# Shaping a minibinder against the phosphocarrier protein HPr

The starting design is a 94-residue helical minibinder that lays its first helix against the phosphocarrier protein HPr from Chloroflexota, with further contacts from its loops and helices 2 and 4.

Target sequence: MEERVVRIRHPLGLHARPAADFYRKTREFRSRITVRNISRRFSVELPVSPLNLLQLGAAQGHQVLIRAEGEDEREAVTALARLLDQLAAEE

Starting design: SRRLLRYLRKIKSDYKAFLEADLEEEENAGSEVHKKAVKVVSEYVSSEEDSEEATLRFFRKLRNAFKNVKGFVDLVDSSASFFKKQVKKIKESQ

Co-folded model of the target and the binder:
């Protein structure tokens, strides 16, 4: 099991296109992937789906925990964390 | 203006990408929140109206679909506020 925490820097947070991009990226891996907005109290770990990603309510400055378990778990968290880090470049 | 129209269509494109990804999700459960959100996004994406008013109306409807999800409500409010700022900036750039 591998995990990574990423802080959202984009002013719009984890919104529509990033959620779609993140979801599609998870499909490149065989690991079981979950996400959690650890900046929100009483947040829960959710399996990745486009709607679940929006429901995280991950705003600018929030920290998202990415967890992956499987044969490519390390590659998965690395790629997904990089994707979220690069969101700010679109502004 | 052309610049404003391009921005309005960019936002619609972002939500079209979300909708297409959601349709690819085969294990998606049909919760009431999910059904409302998909309906609101689908109506917005399929509309041919490209205006500031239509976009603000969409954010209001989306907010209402997720009104019981506090984190998401805050995210939508931030999105609407950012949208208003960008439109003002575009109009002022002439």
């Amino acid at each position: 099991m591998e995990e990574r925490v990423v802080r959202i820097r984009h002013p719009l947070g984890l919104h529509a296109r990033p959620a779609a991009d993140f979801y599609r990226k998870t499909r490149e891996f065989r690991s079981r992937i979950t996400v959690r907005n650890i900046s929100r109290r009483f947040s829960v770990e959710l399996p990745v789906s486009p709607l679940n990603l929006l429901q995280l309510g991950a705003a600018q400055g929030h920290q998202v925990l990415i967890r992956a378990e499987g044969e490519d778990e390390r590659e998965a968290v690395t790629a997904l964390a990089r994707l979220l880090d690069q969101l700010a470049a679109e502004e | 203006s052309r610049r404003l129209l391009r921005y309005l269509r960019k936002i619609k494109s972002d939500y079209k990408a979300f909708l297409e990804a959601d349709l690819e999700e085969e294990e998606n459960a049909g919760s009431e929140v999910h059904k409302k959100a998909v309906k609101v996004v689908s109506e917005y994406v399929s509309s041919e109206e490209d205006s500031e008013e239509a976009t603000l109306r969409f954010f209001r409807k989306l907010r209402n679909a997720f009104k019981n999800v506090k984190g998401f409500v805050d995210l939508v409010d931030s999105s609407a506020s950012f949208f208003k700022k960008q439109v003002k900036k575009i109009k002022e750039s002439q």

All structures and shifts in binding here are computed, not measured. Each candidate alters the baseline, the best design so far. Residues belong to the binder unless marked as the target's.

## Candidate 1

In helix 1, Asp14 forms a salt bridge with target Arg17, and Tyr15 rests on target Ala16. What verdict would you give Asp14Tyr/Tyr15Trp for predicted binding?

Prediction: Strongly unfavourable. No reliable bound arrangement emerges. Losing the charge pair or adding bulk could be responsible.

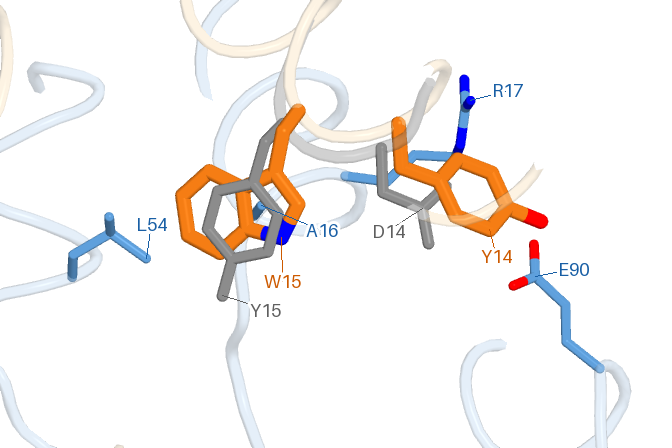
Asp14Tyr/Tyr15Trp is overlaid on the earlier pose near target Ala16 and Arg17, with old side chains gray, new ones orange and target residues blue. In every panel, a dashed line is a polar contact in that particular model; the text follows the consensus of the predictions, so the two can differ.

## Candidate 2

Tyr15 touches target Ala16, while Glu24, further along helix 1, pairs with target Arg24 and Arg27. If the baseline acquires Tyr15Ser/Glu24Trp, which way would modelled binding move?

Prediction: Sharply downward, most likely. Again the binder cannot be placed with confidence. Tryptophan cannot replace an acid's charge, and serine offers little packing surface, so either change may contribute.

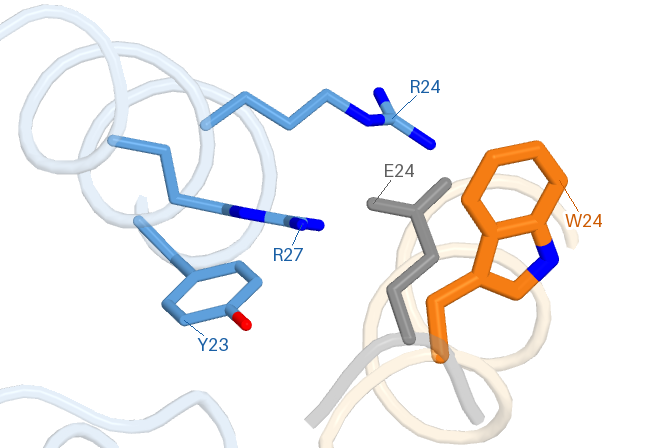
Glu24Trp is shown beside target Tyr23, Arg24 and Arg27.

## Candidate 3

Loop residue Phe66 lies against target Leu51 and Gln55. Should I expect Phe66His to boost binding?

Prediction: Yes, a large boost is likely. Histidine keeps both contacts and adds a hydrogen bond to target Gln55, suggesting that a polar ring suits this amide. Phe72 and Leu75 also gain packing, although a few contacts around the end of helix 1 disappear. Phe66His joins the baseline.

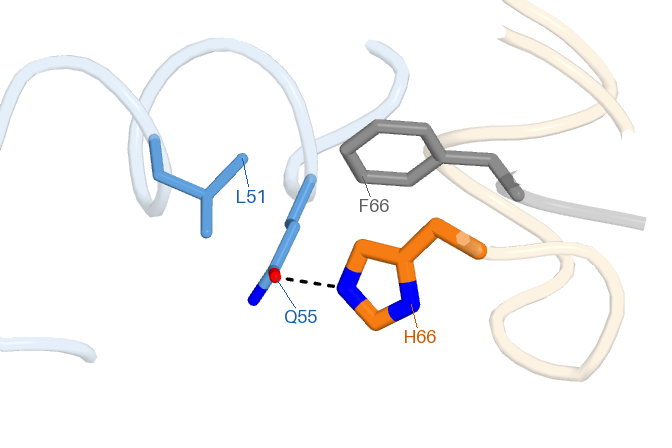
Phe66His is shown with target Leu51 and Gln55.

## Candidate 4

Ala17 in helix 1 only grazes target Arg17, Ala20 and Arg24. Does Ala17Gly improve predicted binding, or is it a liability?

Prediction: It's a liability. Glycine still brushes target Ala20 and Arg24, but despite gains elsewhere, Ser13 loses its hydrogen bonds to target Arg17. Glycine's flexibility may loosen the helix.

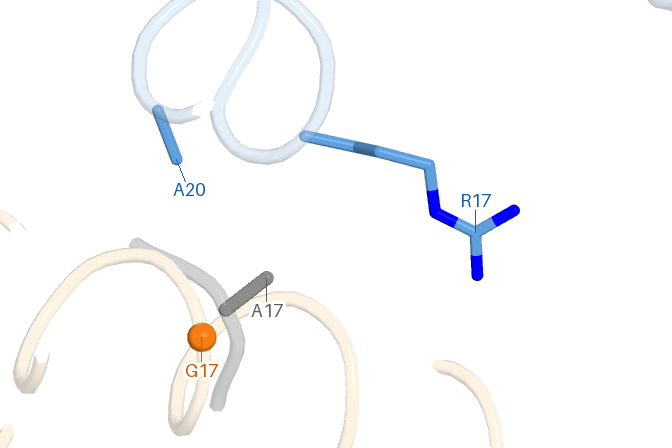
Ala17Gly is shown near target Arg17 and Ala20.

## Candidate 5

Asp22 in helix 1 meets target Pro50, and Leu75 in helix 4 meets target Leu54. True or false: Asp22Leu/Leu75Tyr would favour modelled binding.

Prediction: True. Leu22 settles against target Leu51, while Tyr75 spans target His15 and Leu54. Leucine plausibly suits this nonpolar patch better than an acid, and tyrosine reaches more surface, but their contributions cannot be separated. Both are carried forward.

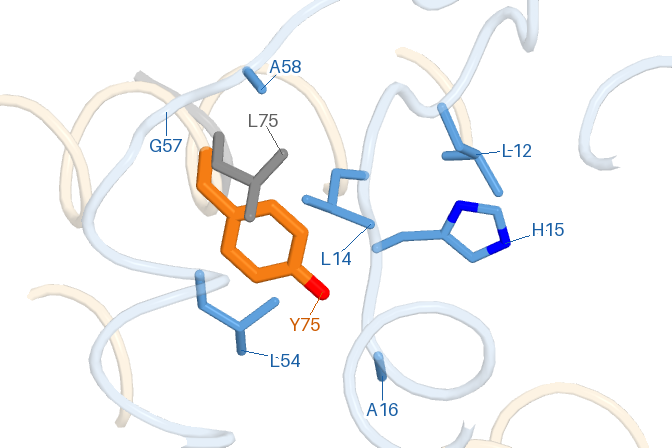
Leu75Tyr is shown among target residues including His15, Ala16 and Leu54.

## Candidate 6

In helix 1, Glu20 pairs with target Arg24, and Ala21 nestles against target Ala20, Tyr23 and Pro50. How would you judge Glu20Tyr/Ala21Trp?

Prediction: Unfavourable; computed binding goes down. Tyr20 finds no lasting partner, and Trp21 touches target Ala20, Tyr23 and Arg24. The salt bridges from both Glu20 and Glu24 to target Arg24 vanish, which may outweigh the new packing.

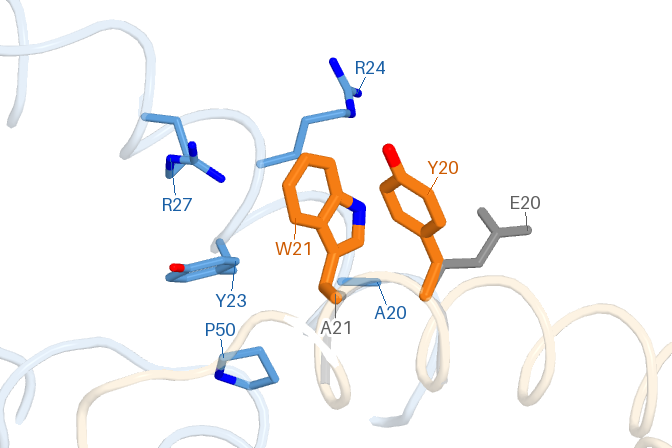
Glu20Tyr/Ala21Trp is shown with target Ala20, Tyr23, Arg24, Arg27 and Pro50.

## Candidate 7

Loop residue Glu25 touches target Tyr23, Ser49 and Pro50, and hydrogen-bonds to the target's Ser49 and Leu51 backbone. Ser79 in helix 4 scarcely reaches target Leu12. Where would Glu25Asp/Ser79Gln move predicted binding?

Prediction: Upward, most likely. Asp25 retains only the packing against target Tyr23 and Pro50. Gln79 hydrogen-bonds to the backbone of target Leu12, and Tyr75 to that of target Ala16. Glutamine's longer reach may help, though the changes arrive together. Both enter the baseline.

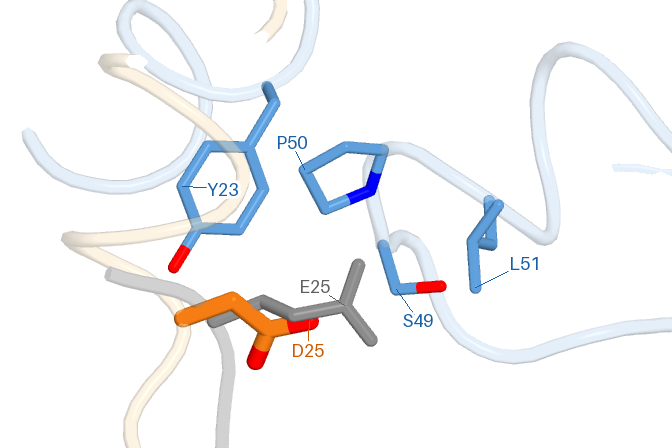
Glu25Asp is shown beside target Tyr23, Ser49, Pro50 and Leu51.

## Candidate 8

In helix 4, Tyr75 contacts the target's His15, Leu54 and Ala16 backbone, while Phe82 leans on target Leu12. Should I expect a boost from Tyr75His/Phe82Val?

Prediction: No, expect little change, and the baseline stays. Both smaller residues preserve the packing partners. The hydrogen bond from position 75 disappears, so it may be dispensable.

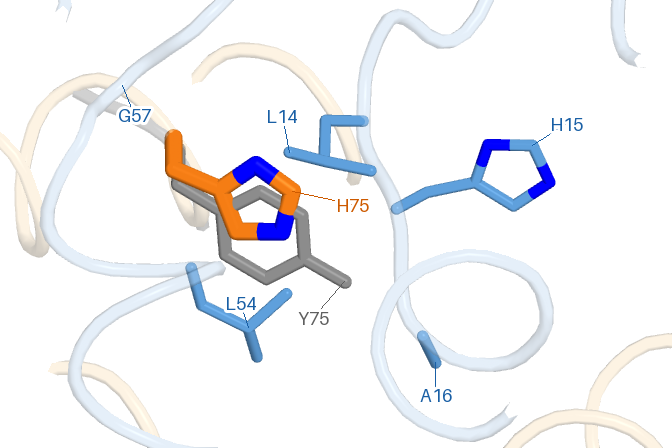
Tyr75His is shown near target His15, Ala16 and Leu54.

## Candidate 9

Phe18 in helix 1 sits among target Ala16, Pro50, Leu51 and Leu54. Is Phe18Ile an improvement or a liability?

Prediction: A liability. Isoleucine contacts target Ala16, Ala19, Ala20 and Pro50 but loses both leucines, and His66 loses its hydrogen bond. The aromatic ring probably spans this hydrophobic patch better than a shorter, branched side chain.

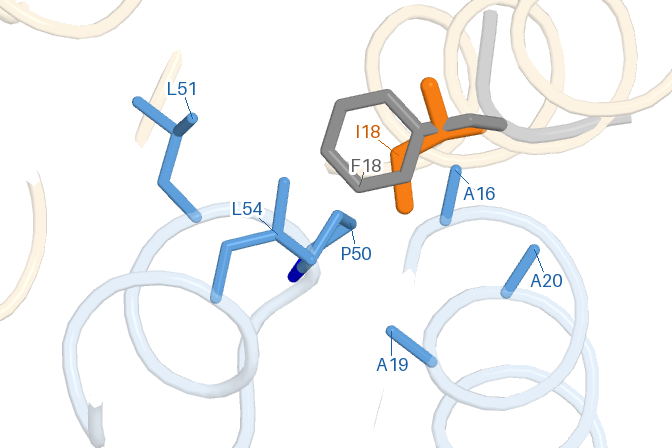
Phe18Ile is shown among target Ala16, Ala19, Ala20, Pro50, Leu51 and Leu54.

## Candidate 10

Asp14 and Glu20 in helix 1 form salt bridges with target Arg17 and Arg24, respectively. True or false: Asp14Lys/Glu20Trp would favour predicted binding.

Prediction: False; it is expected to weaken binding. Lys14 still touches target Arg17 and Trp20 skims target Arg24, but both bridges go, along with Ser13's hydrogen bonds. These arginines appear to prefer acidic partners.

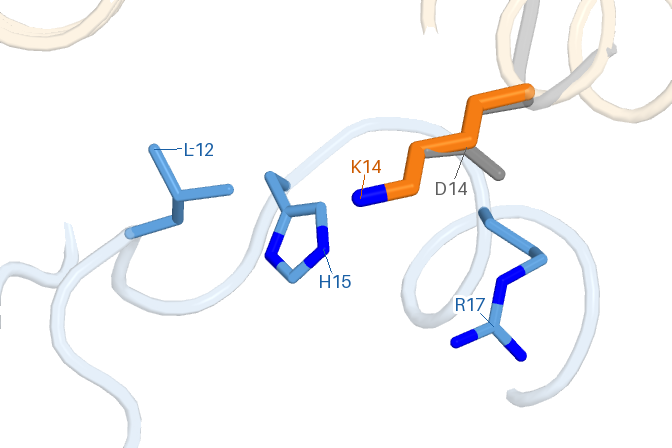
Asp14Lys is shown with target Leu12, His15 and Arg17.

## Candidate 11

Leu56 and Lys61 in helix 3 make no consistent contact with the target. What verdict does Leu56Lys/Lys61Arg deserve?

Prediction: Neutral; modelled binding is about flat. Neither replacement engages the target, which probably explains the indifference. Neither is kept.

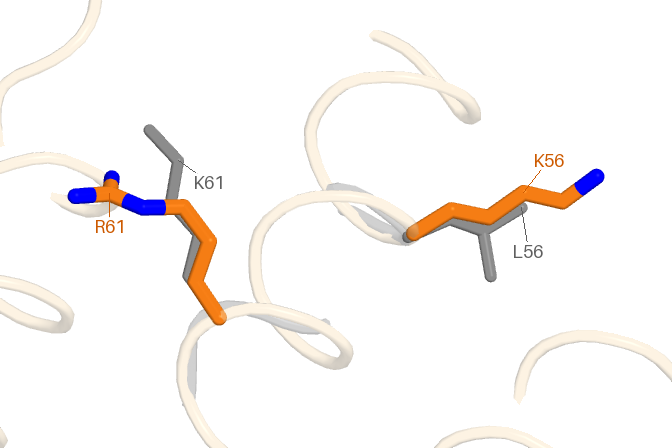
Leu56Lys/Lys61Arg is shown with no target residue near enough to draw.

## Candidate 12

Loop residue Asp25 rests against target Tyr23 and Pro50, and Gln79 bonds to the backbone of target Leu12. With Asp25Ala/Gln79Met, which way would computed binding go?

Prediction: Far downward, most likely. Ala25 keeps the same neighbours, while Met79 holds no stable contact. Losing glutamine's hydrogen bond is a plausible cost, but this pair alone cannot apportion the drop.

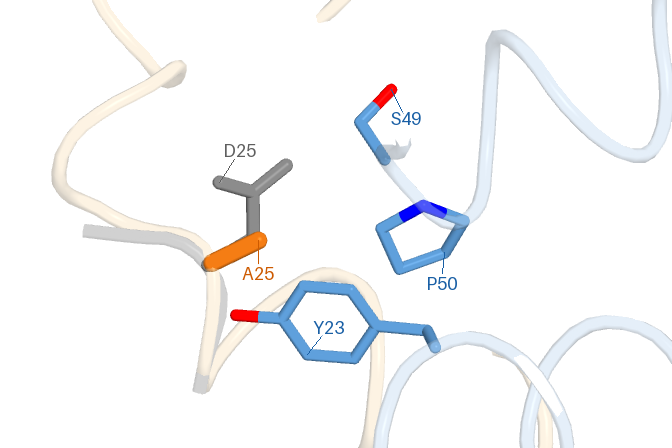
Asp25Ala is shown beside target Tyr23, Ser49 and Pro50.

## Candidate 13

In helix 4, Ser78 has no regular target partner, and Phe82 touches target Leu12. Should I expect Ser78Lys/Phe82Glu to boost binding?

Prediction: No, expect much the same, so the baseline holds. Lys78 just reaches target Pro11, and Glu82 still meets target Leu12. Position 82 seems not to need a ring.

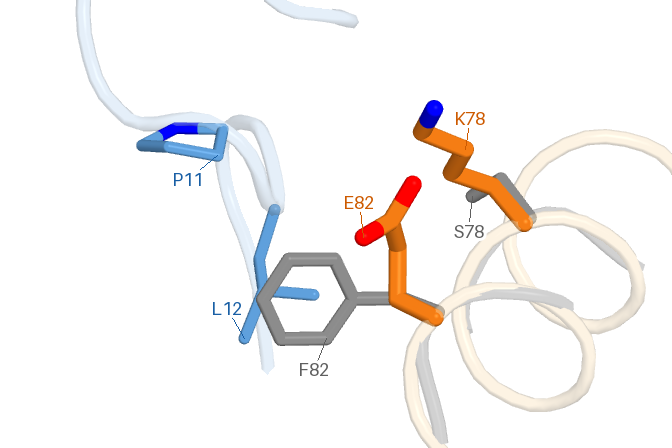
Ser78Lys/Phe82Glu is shown with target Pro11 and Leu12.

## Candidate 14

Val33 in helix 2 grazes target Leu51, while Gly71 in helix 4 skims target Arg40, Leu54, Gln55 and Gly57. Does Val33Phe/Gly71Ser help or hinder predicted binding?

Prediction: Neither; it's neutral and is not retained. Phe33 packs against target Leu51, and Ser71 touches target Arg40 and hydrogen-bonds to the backbone of target Gln55. Contacts lost by Ala17, Leu22 and Tyr75 may offset these gains.

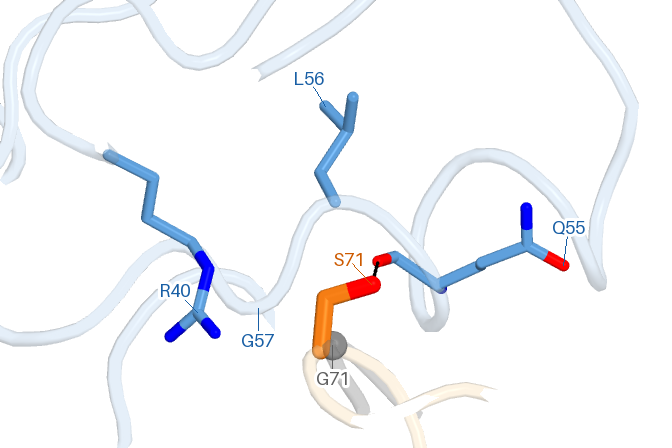
Gly71Ser is shown near target Arg40, Gln55, Leu56 and Gly57.

## Candidate 15

Beside the lightly touching Gly71, Phe72 presses on target Leu54 and Gln55. True or false: Gly71Ile/Phe72Ser would favour modelled binding.

Prediction: False; a decline is expected. Both replacements make only glancing contact, and His66 and Val69 lose their contacts with target Gln55. Removing the ring may leave this patch poorly covered, although isoleucine's bulk could also matter.

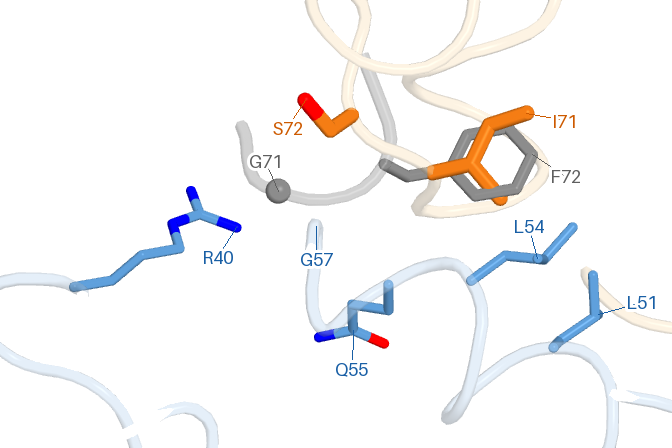
Gly71Ile/Phe72Ser is shown among target Arg40, Leu51, Leu54, Gln55 and Gly57.

## Candidate 16

Gln79 links helix 4 to the backbone of target Leu12. What is your verdict on Gln79Met alone?

Prediction: Unfavourable; computed binding falls. Methionine lies against target Leu12 without the hydrogen bond, suggesting that the amide matters more than length. The fall is smaller than with Asp25Ala/Gln79Met, so Asp25 probably contributes too, though its contacts do not show how.

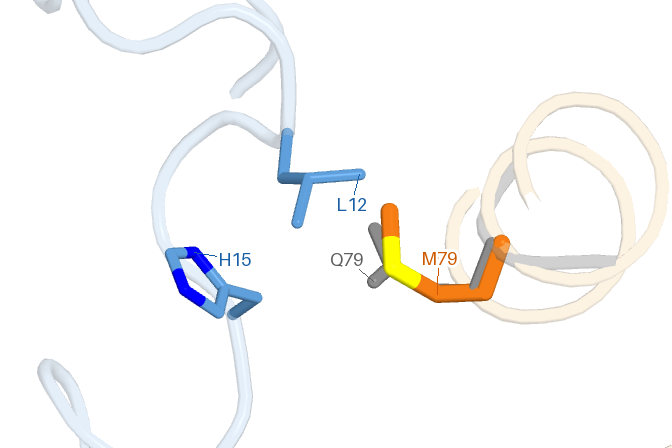
Gln79Met is shown beside target Leu12 and His15.

## What does this target want from a binder?

The best design overall is candidate 7, which carries Asp22Leu/Glu25Asp/Phe66His/Leu75Tyr/Ser79Gln. It is predicted to bind far better than the start, with a confidently modelled interface.

Final design: SRRLLRYLRKIKSDYKAFLEALLEDEENAGSEVHKKAVKVVSEYVSSEEDSEEATLRFFRKLRNAHKNVKGFVDYVDSQASFFKKQVKKIKESQ

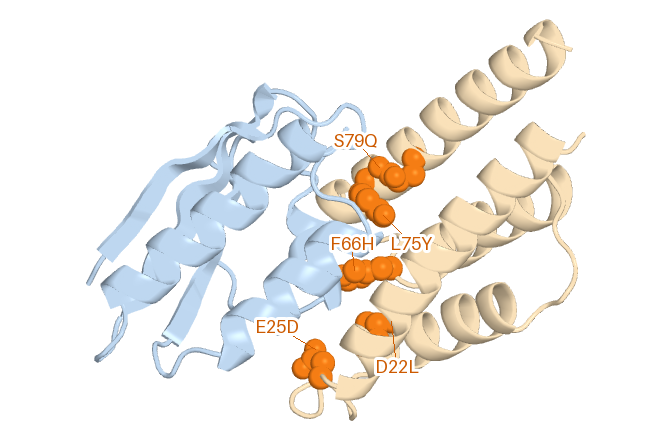
The whole final complex shows the target in pale blue, the binder in pale orange and side chains that differ from the start as orange spheres.

The predictions favour a hydrophobic centre, with Phe18 and Phe72 covering the target's Pro50, Leu51 and Leu54 patch, supported by the jointly introduced Leu22 and Tyr75. Around it, they favour acids at positions 14, 20 and 24 facing target Arg17, Arg24 and Arg27, although that evidence comes from paired changes. The clearest polar preferences are histidine at 66, bonding to target Gln55, and glutamine at 79, bonding to the backbone of target Leu12. Aspartate appears preferable to alanine at 25.

Position 82 and the tested helix 3 sites look tolerant. The predictions argue against glycine at 17, isoleucine at 18 and methionine at 79 and, less certainly, against bulk at 21, removing the ring at 72, or trading the arginine-facing acids for aromatic or positive side chains.